Substitutions in an antibody Fv against glucose-inhibited division protein B

The target was glucose-inhibited division protein B from Chromatocurvus halotolerans, or possibly one domain of it: MRHAAIIVALLSLIACTGDNAADVTLAQLAAQQDDYAGRQVVVSGTLRSHPDPLHYWIEDDAYHRVELDFPGDLTGREGEPLTVRGRFRYQPDRGRSIKVVSLE

The starting Fv was: VH: EVQLVESGGGLVKPGGSLRLSCAASGFNVRSYVMSWVRQTPEKRLEWVATIFPGDGWKYFPDSVQGRFTISRDNAKNSLYLQMNSLRAEDTAVYYCARGSEDDSGDPIDSWGQGTTVTVSS VL: DIVMTQTPLSLSVTPGQPASISCKSSQSIVDYFGYTDLNWYLQKPGQSPQLLIYLVSNRASGVPDRFSGSGSGTDFTLKISRVEAEDVGVYYCLQELIGKYTFGGGTKVEIK

Modelled complex:
Amino acid sequence: MRHAAIIVALLSLIACTGDNAADVTLAQLAAQQDDYAGRQVVVSGTLRSHPDPLHYWIEDDAYHRVELDFPGDLTGREGEPLTVRGRFRYQPDRGRSIKVVSLE
Amino acid sequence: EVQLVESGGGLVKPGGSLRLSCAASGFNVRSYVMSWVRQTPEKRLEWVATIFPGDGWKYFPDSVQGRFTISRDNAKNSLYLQMNSLRAEDTAVYYCARGSEDDSGDPIDSWGQGTTVTVSS
Amino acid sequence: DIVMTQTPLSLSVTPGQPASISCKSSQSIVDYFGYTDLNWYLQKPGQSPQLLIYLVSNRASGVPDRFSGSGSGTDFTLKISRVEAEDVGVYYCLQELIGKYTFGGGTKVEIK
Repeated sequence: MRHAAIIVALLSLIACTGDNAADVTLAQLAAQQDDYAGRQVVVSGTLRSHPDPLHYWIEDDAYHRVELDFPGDLTGREGEPLTVRGRFRYQPDRGRSIKVVSLE
Repeated sequence: EVQLVESGGGLVKPGGSLRLSCAASGFNVRSYVMSWVRQTPEKRLEWVATIFPGDGWKYFPDSVQGRFTISRDNAKNSLYLQMNSLRAEDTAVYYCARGSEDDSGDPIDSWGQGTTVTVSS
Repeated sequence: DIVMTQTPLSLSVTPGQPASISCKSSQSIVDYFGYTDLNWYLQKPGQSPQLLIYLVSNRASGVPDRFSGSGSGTDFTLKISRVEAEDVGVYYCLQELIGKYTFGGGTKVEIK
């Protein structure tokens, strides 16, 4: 809605340097994926996985999701809240993902 | 302005050790994926170590696994490569390298001038 | 392990003429998310490598438009539409996967 759009626009203006990631929600990433593409973000959600092939994502209660391109091992952590920092990536044929650089 | 300055190279005998340092300025090493890349006398570029921010995930190729370690000191804004059990094939110019956080894709976008390591009897 | 093979090993080019450099991977380097982290670097004489192209085809900041990258899967190409004297050096392709890097063997470009 209009209030969410104002908040997202302010966050986009604040996050202008490579050392400062934008603090966002999964709902904001889903609603404004083109605006955030290529940017560093910090976002939280509940960790999920699927085994074939093994891959991970985080989701919120409304099932907004972002895939994790993750260098570490998250085995046994499914269901945990997780905060990730990394480069948000979006293309229509690839969906939403984060190239994770750290867990916060 | 981003700068990376390597030091600590030198002549060492096989089986010896060296510690390389990389002093960074113009950015905080704590926030970046940092790597060491070496260039052999034949001008081949070889990756030797990566360290991630946060948890500090560390990766090494098989050729140096177990012999090299990578670390950083965020207070000194510096990156280190500890090289043990050195071999003649480790002779190279060693570059400190920074991964980009501002572009799509995460290429190495900054390189230091390099420091020379020579492993010779 | 992925092997990146560059051809040719060297080029001698008349100024103003095009140049083309191939980089081939031993297997597909398209990741699970559909991205290909294939980059190109130029190392000018006496200098450190500098980024030219990232994600196959995107020019880095300040790189002239005479440089272009293309390719998919296993076959990648760097083209210089008109070689200039400042383009002399060794060109490397680089594949990145989760903080691990694999370089091609390099292609030396010189002016004849």

H: and L: mark heavy- and light-chain residues, numbered sequentially along each chain, and target residues have no prefix. The site was mostly strands and their adjoining loops. At the start, CDR-H2 lay against Phe70, Pro71, Val101 and Leu103, acidic antibody residues paired with Arg85, Arg87 and Lys99, and CDR-L1 spread from His55 and Glu67 to Arg89 and Arg94. All structures and changes in binding were computed, not measured.

The first candidate changed L:phenylalanine 33 to tyrosine, L:glycine 34 to proline and L:tyrosine 35 to isoleucine, and its predicted affinity declined steeply. These CDR-L1 residues had covered Glu67 through Asp69 and Arg89, and hydrogen-bonded to Arg94 and Tyr90. Proline may have strained the loop, but no reliable complex emerged to show what changed.

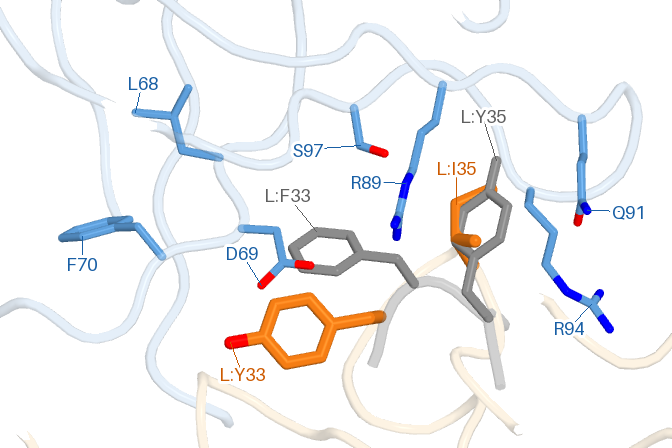
L:Phe33 to Tyr and L:Tyr35 to Ile near Asp69 and Arg89, with old side chains gray, new ones orange and target residues blue. Dashes in these pictures mark polar contacts in a single prediction; some don't hold up in repeat predictions, and the text doesn't count them.

Next, H:serine 100 to glycine and H:serine 104 to tyrosine were examined, and predicted binding was diminished. Both CDR-H3 serines had only grazed Arg87. The tyrosine reached Ala37 and Arg89, but H:Glu101 lost its salt bridge to Arg85 and its contact with Gln40, which may have outweighed the gain.

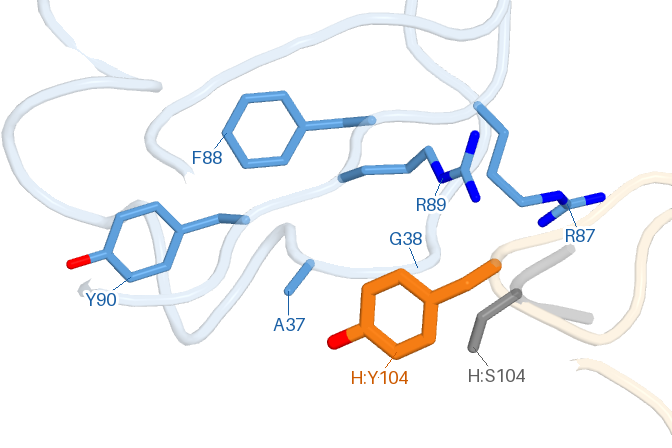
H:Ser104 to Tyr near Ala37, Arg87 and Arg89.

With L:glycine 34 to leucine and L:tyrosine 35 to alanine, the computed affinity fell sharply. The model found no dependable pose. Alanine could hardly cover Arg89 as the ring had, and leucine allows less backbone freedom than glycine, so either could have been responsible.

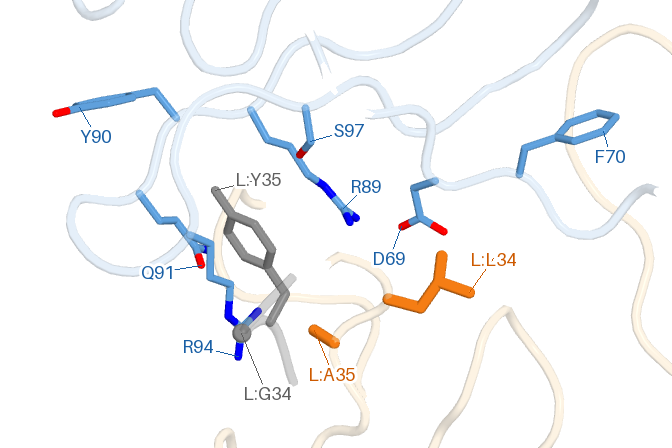
L:Gly34 to Leu and L:Tyr35 to Ala near Arg89 and Arg94.

Introduced together, H:serine 104 to glutamate and L:tyrosine 32 to arginine improved the predicted affinity, and this became the working design. The CDR-L1 tyrosine had rested on Pro53 and His55, whereas arginine formed a salt bridge with Glu67 and a backbone hydrogen bond to Arg94. H:Glu104 met Gly38, and H:Gly105 gained a bond to Lys99. The charge pair was an attractive explanation, but neither substitution was tried alone.

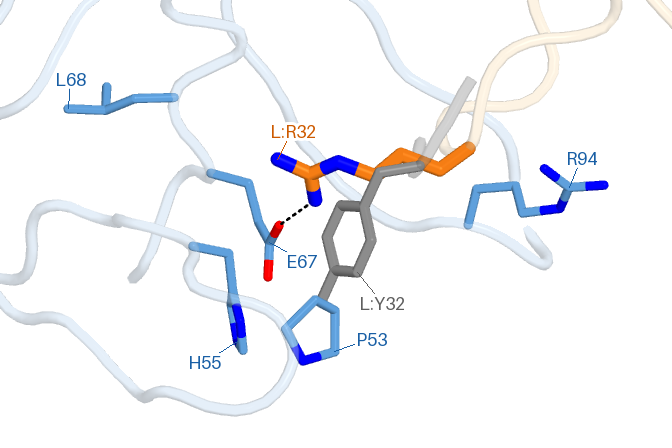
L:Tyr32 to Arg near His55, Glu67 and Arg94.

For the variant with H:serine 31 to arginine and H:aspartate 106 to asparagine, the modelled affinity declined. The CDR-H1 arginine paired with Asp19 but brought positive charge close to Arg85, while neutral asparagine gave up the aspartate's salt bridge to Arg87. Both effects probably suited this basic patch poorly.

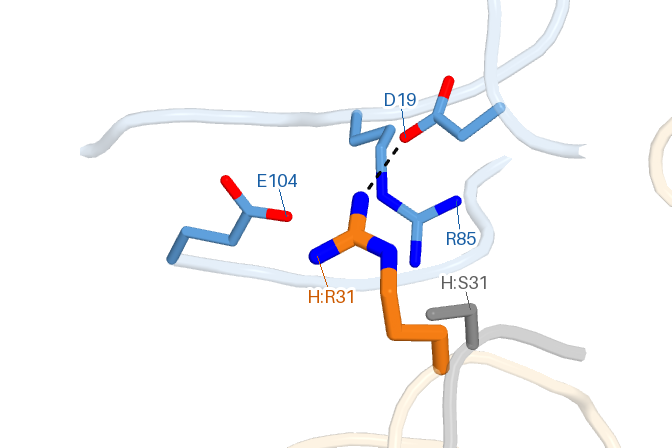
H:Ser31 to Arg near Asp19 and Arg85.

Another candidate combined H:phenylalanine 52 to isoleucine, H:glycine 54 to alanine and L:phenylalanine 33 to leucine. Predicted binding was greatly diminished. H:Ile52 touched Phe70 instead of Pro71 and Val101, H:Ala54 merely brushed Ser102, and L:Leu33 no longer reached Ser97. H:Trp57 also left Pro71, Val100 and Leu103, suggesting that the hydrophobic packing of CDR-H2 had loosened.

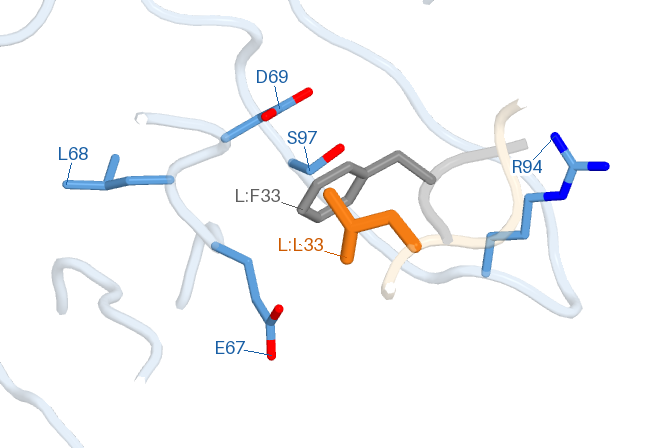
L:Phe33 to Leu near Glu67, Asp69 and Ser97.

With H:phenylalanine 52 to aspartate and L:tyrosine 35 to histidine, the expected affinity fell a long way. One ring had lain on Pro71 and Val101, the other on Arg89 and Gln91. A carboxylate on the nonpolar patch would probably be costly, though the complex was too uncertain to read.

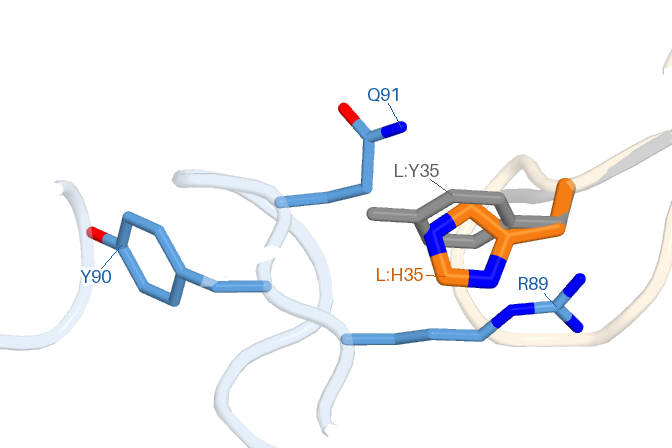
L:Tyr35 to His near Arg89 and Gln91, with the variant laid onto the earlier design's pose.

Introducing H:aspartate 106 to leucine and L:isoleucine 98 to valine compromised the predicted affinity. Leucine lay against Lys99 but could not keep the Arg87 salt bridge. In CDR-L3, isoleucine had spanned Asp69, Phe70, Pro71 and Lys99, and the shorter valine kept only Pro71. Either loss could have mattered.

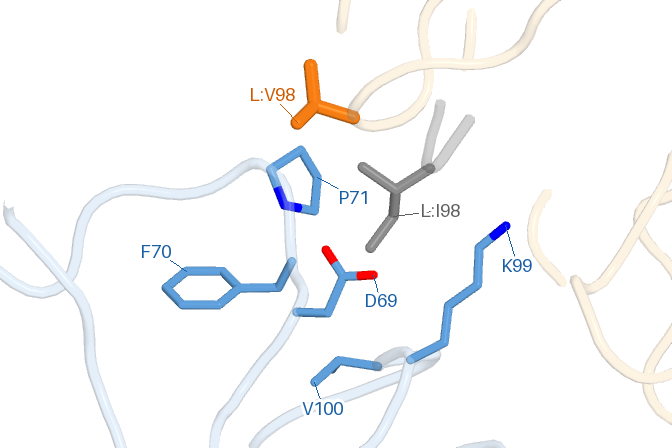
L:Ile98 to Val near Phe70, Pro71 and Lys99.

For the variant with H:tyrosine 59 to phenylalanine, L:tyrosine 35 to serine and L:aspartate 37 to tryptophan, the computed affinity declined severely. No trustworthy pose was obtained. The substitutions removed the hydroxyl bonded to the Pro71 backbone, the ring over Arg89 and the carboxylate bridging Arg89 and Lys99, and their effects could not be separated.

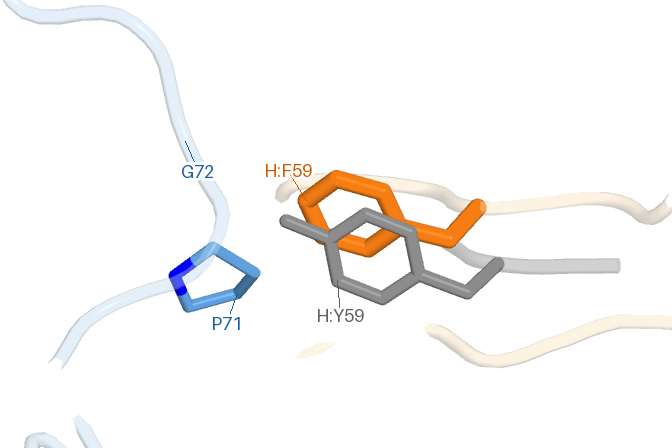
H:Tyr59 to Phe near Pro71 and Gly72.

When H:tyrosine 59 to tryptophan and H:glutamate 104 to tyrosine were examined, predicted binding was essentially unaffected. Tryptophan stayed on Pro71 without the hydrogen bond, and H:Tyr104 left Gly38 and scarcely met Arg87. Neither old contact seemed essential, although a new salt bridge from H:Asp106 to Lys99 may have compensated. The working design was kept.

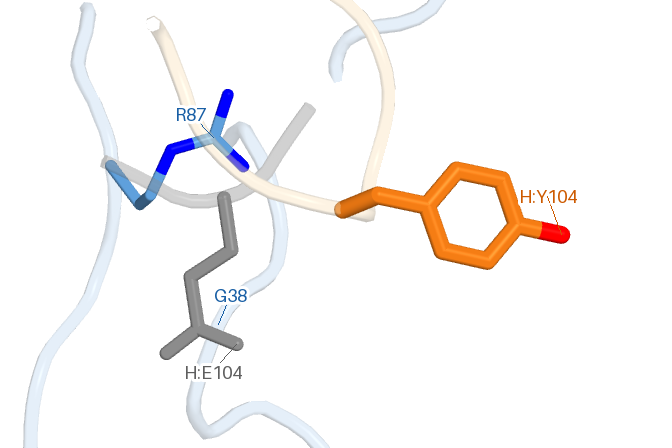
H:Glu104 to Tyr near Gly38 and Arg87.

With L:aspartate 37 to phenylalanine and L:isoleucine 98 to methionine, the modelled affinity stayed about where it was, and neither was retained. L:Phe37 traded the bridges to Arg89 and Lys99 for packing against Lys99, which H:Asp106 now paired with. Methionine still covered Asp69 through Pro71, apparently standing in adequately for isoleucine.

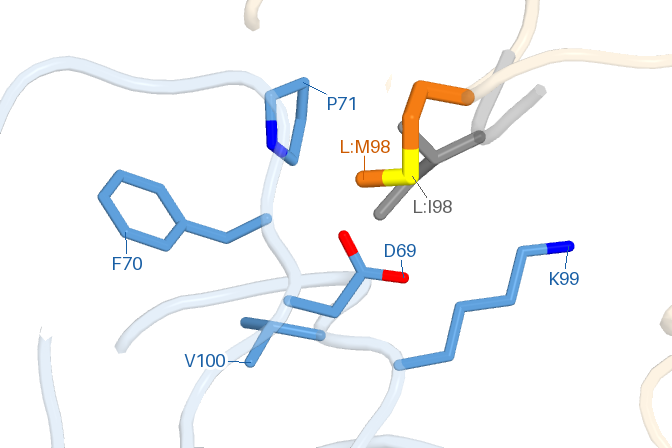
L:Ile98 to Met near Asp69, Phe70 and Pro71.

Introduced alone, L:isoleucine 98 to histidine lowered the predicted affinity. Histidine made only marginal contact with Pro71, and the salt bridge from L:Asp37 to Arg89 also disappeared. A polar ring seemed a poor replacement for an aliphatic side chain against this loop.

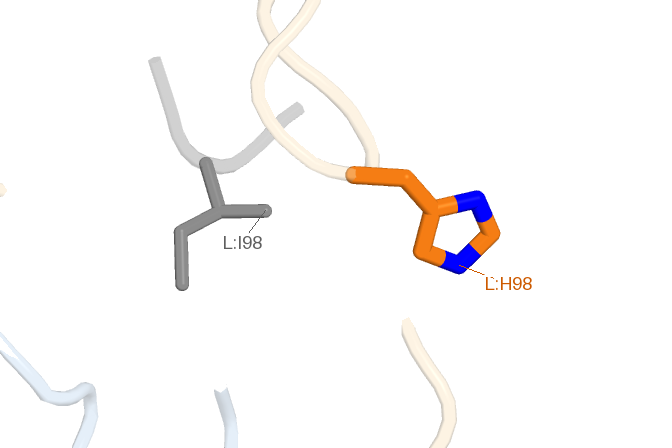
L:Ile98 to His, with the old binder laid onto the new pose and no target residue close enough to draw.

For the L:leucine 55 to glutamine variant, the computed affinity held roughly steady, and leucine stayed. This CDR-L2 residue had just skimmed Arg89, and glutamine made no lasting contact. The position looked peripheral, even though CDR-L1 lost hydrogen bonds to Tyr90 and Arg94.

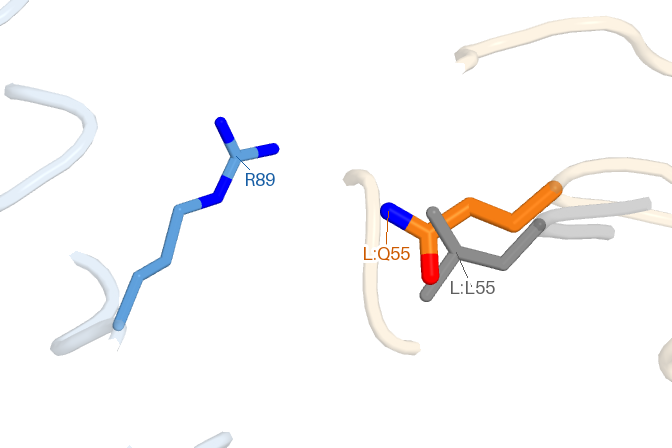
L:Leu55 to Gln near Arg89.

Then H:tryptophan 57 to phenylalanine and H:aspartate 102 to serine were examined, and predicted binding was much diminished. The smaller ring kept Phe70 and Pro71 and met Gly72, but lost Val100 and Leu103. Serine gained a backbone hydrogen bond to Arg87 while removing a negative charge near it. Lost packing or lost charge could have explained the drop.

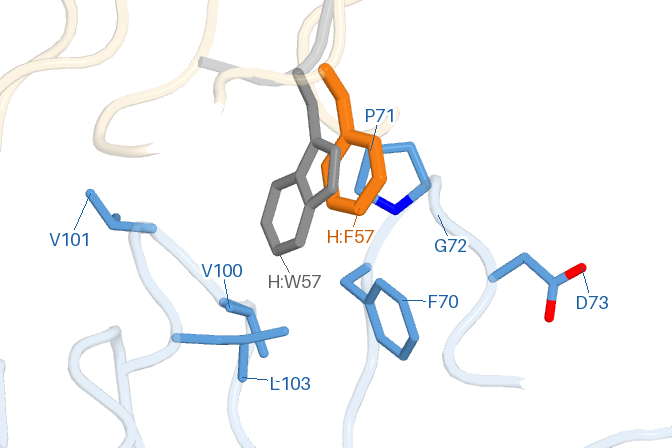
H:Trp57 to Phe near Phe70, Val100 and Leu103.

With L:tyrosine 35 to phenylalanine, the predicted affinity rose, and this became the working design. The ring still lay on Arg89 and Gln91, without the hydrogen bond to the Tyr90 backbone. The hydroxyl was therefore dispensable in the model. Perhaps its bond had not repaid the cost of shedding water, but the contacts did not explain the gain.

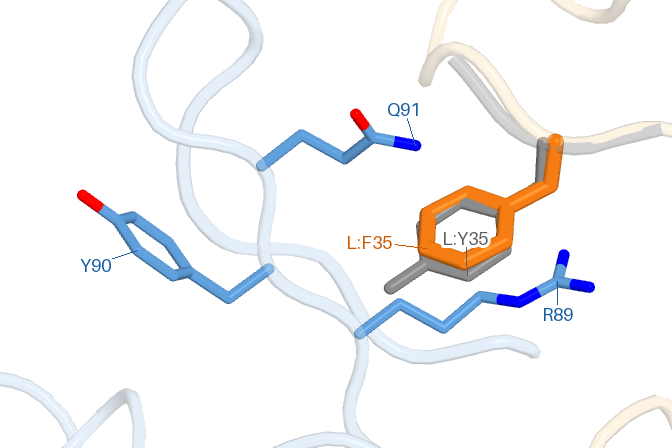
L:Tyr35 to Phe near Arg89, Tyr90 and Gln91.

Introduced into that design, L:aspartate 31 to threonine left the expected affinity largely conserved and was not adopted. Threonine kept the backbone bond to Arg94 but removed both a repulsion from Asp69 and a salt bridge to Arg89, which plausibly cancelled.

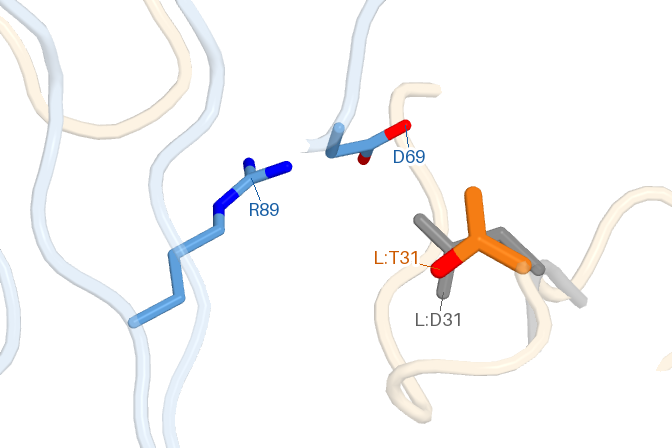
L:Asp31 to Thr near Asp69 and Arg89.

For the variant with H:proline 53 to alanine, H:tryptophan 57 to tyrosine and H:glutamate 101 to leucine, the predicted affinity improved greatly, and all three were kept. Alanine, which has the amide hydrogen that proline lacks, made a backbone-to-backbone bond with Val101 and added contact with Ser102. Tyrosine held Phe70 and Leu103, reached Leu74 and hydrogen-bonded to Arg77, a bond unavailable to phenylalanine. Leucine exchanged the Arg85 salt bridge for packing on Val101. CDR-H2 seemed better seated along the strand, though no single substitution could be credited.

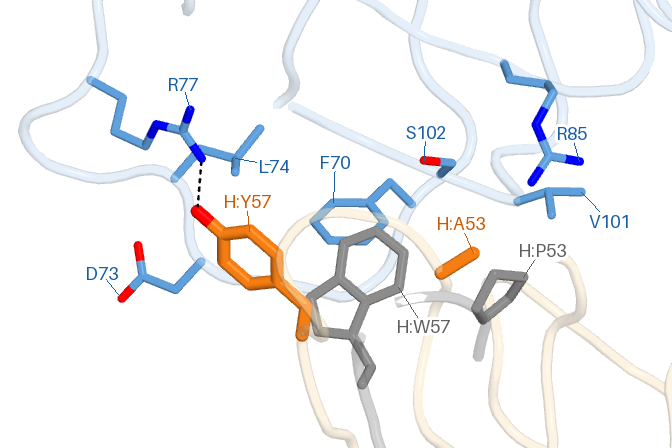
H:Trp57 to Tyr and H:Pro53 to Ala near Phe70, Arg77, Val101 and Ser102.

This was the best design overall, with a confidently modelled interface and predicted binding far above the start. It carried H:Ala53, H:Tyr57, H:Leu101, H:Glu104, L:Arg32 and L:Phe35: VH: EVQLVESGGGLVKPGGSLRLSCAASGFNVRSYVMSWVRQTPEKRLEWVATIFAGDGYKYFPDSVQGRFTISRDNAKNSLYLQMNSLRAEDTAVYYCARGSLDDEGDPIDSWGQGTTVTVSS VL: DIVMTQTPLSLSVTPGQPASISCKSSQSIVDRFGFTDLNWYLQKPGQSPQLLIYLVSNRASGVPDRFSGSGSGTDFTLKISRVEAEDVGVYYCLQELIGKYTFGGGTKVEIK

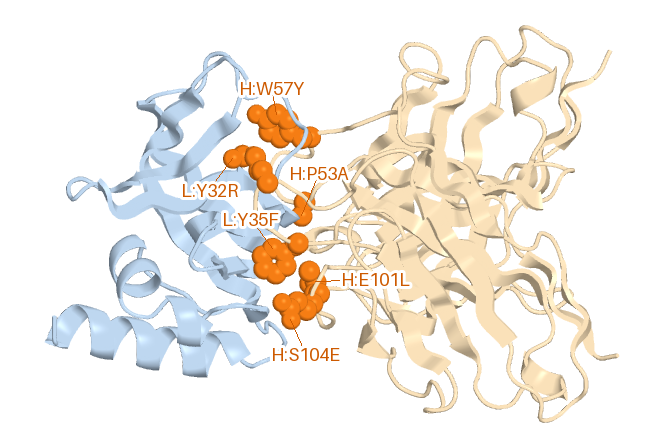
The final complex, with the target pale blue, the binder pale orange and side chains that differ from the start as orange spheres.

The predictions favored hydrophobic cover for the target's Phe70, Pro71, Val101 and Leu103, from an aromatic H:52, a tyrosine at H:57 that also reached Arg77, and leucine at H:101. Alanine at H:53 went with backbone pairing along the Val101 strand, and L:98 suited isoleucine or methionine. In CDR-L1 they favored arginine at L:32 opposite Glu67, phenylalanine at L:33 over Asp69 and phenylalanine at L:35 over Arg89, with aspartate at H:106 facing Arg87. H:59, H:104, L:31, L:37 and L:55 each tolerated some change.

They argued against histidine at L:98. Less certainly, since these changes always came with others, they disfavored neutralizing H:Asp106, placing positive charge beside Arg85, replacing H:Phe52, L:Phe33 or L:Gly34, and giving up the six-membered ring at L:35.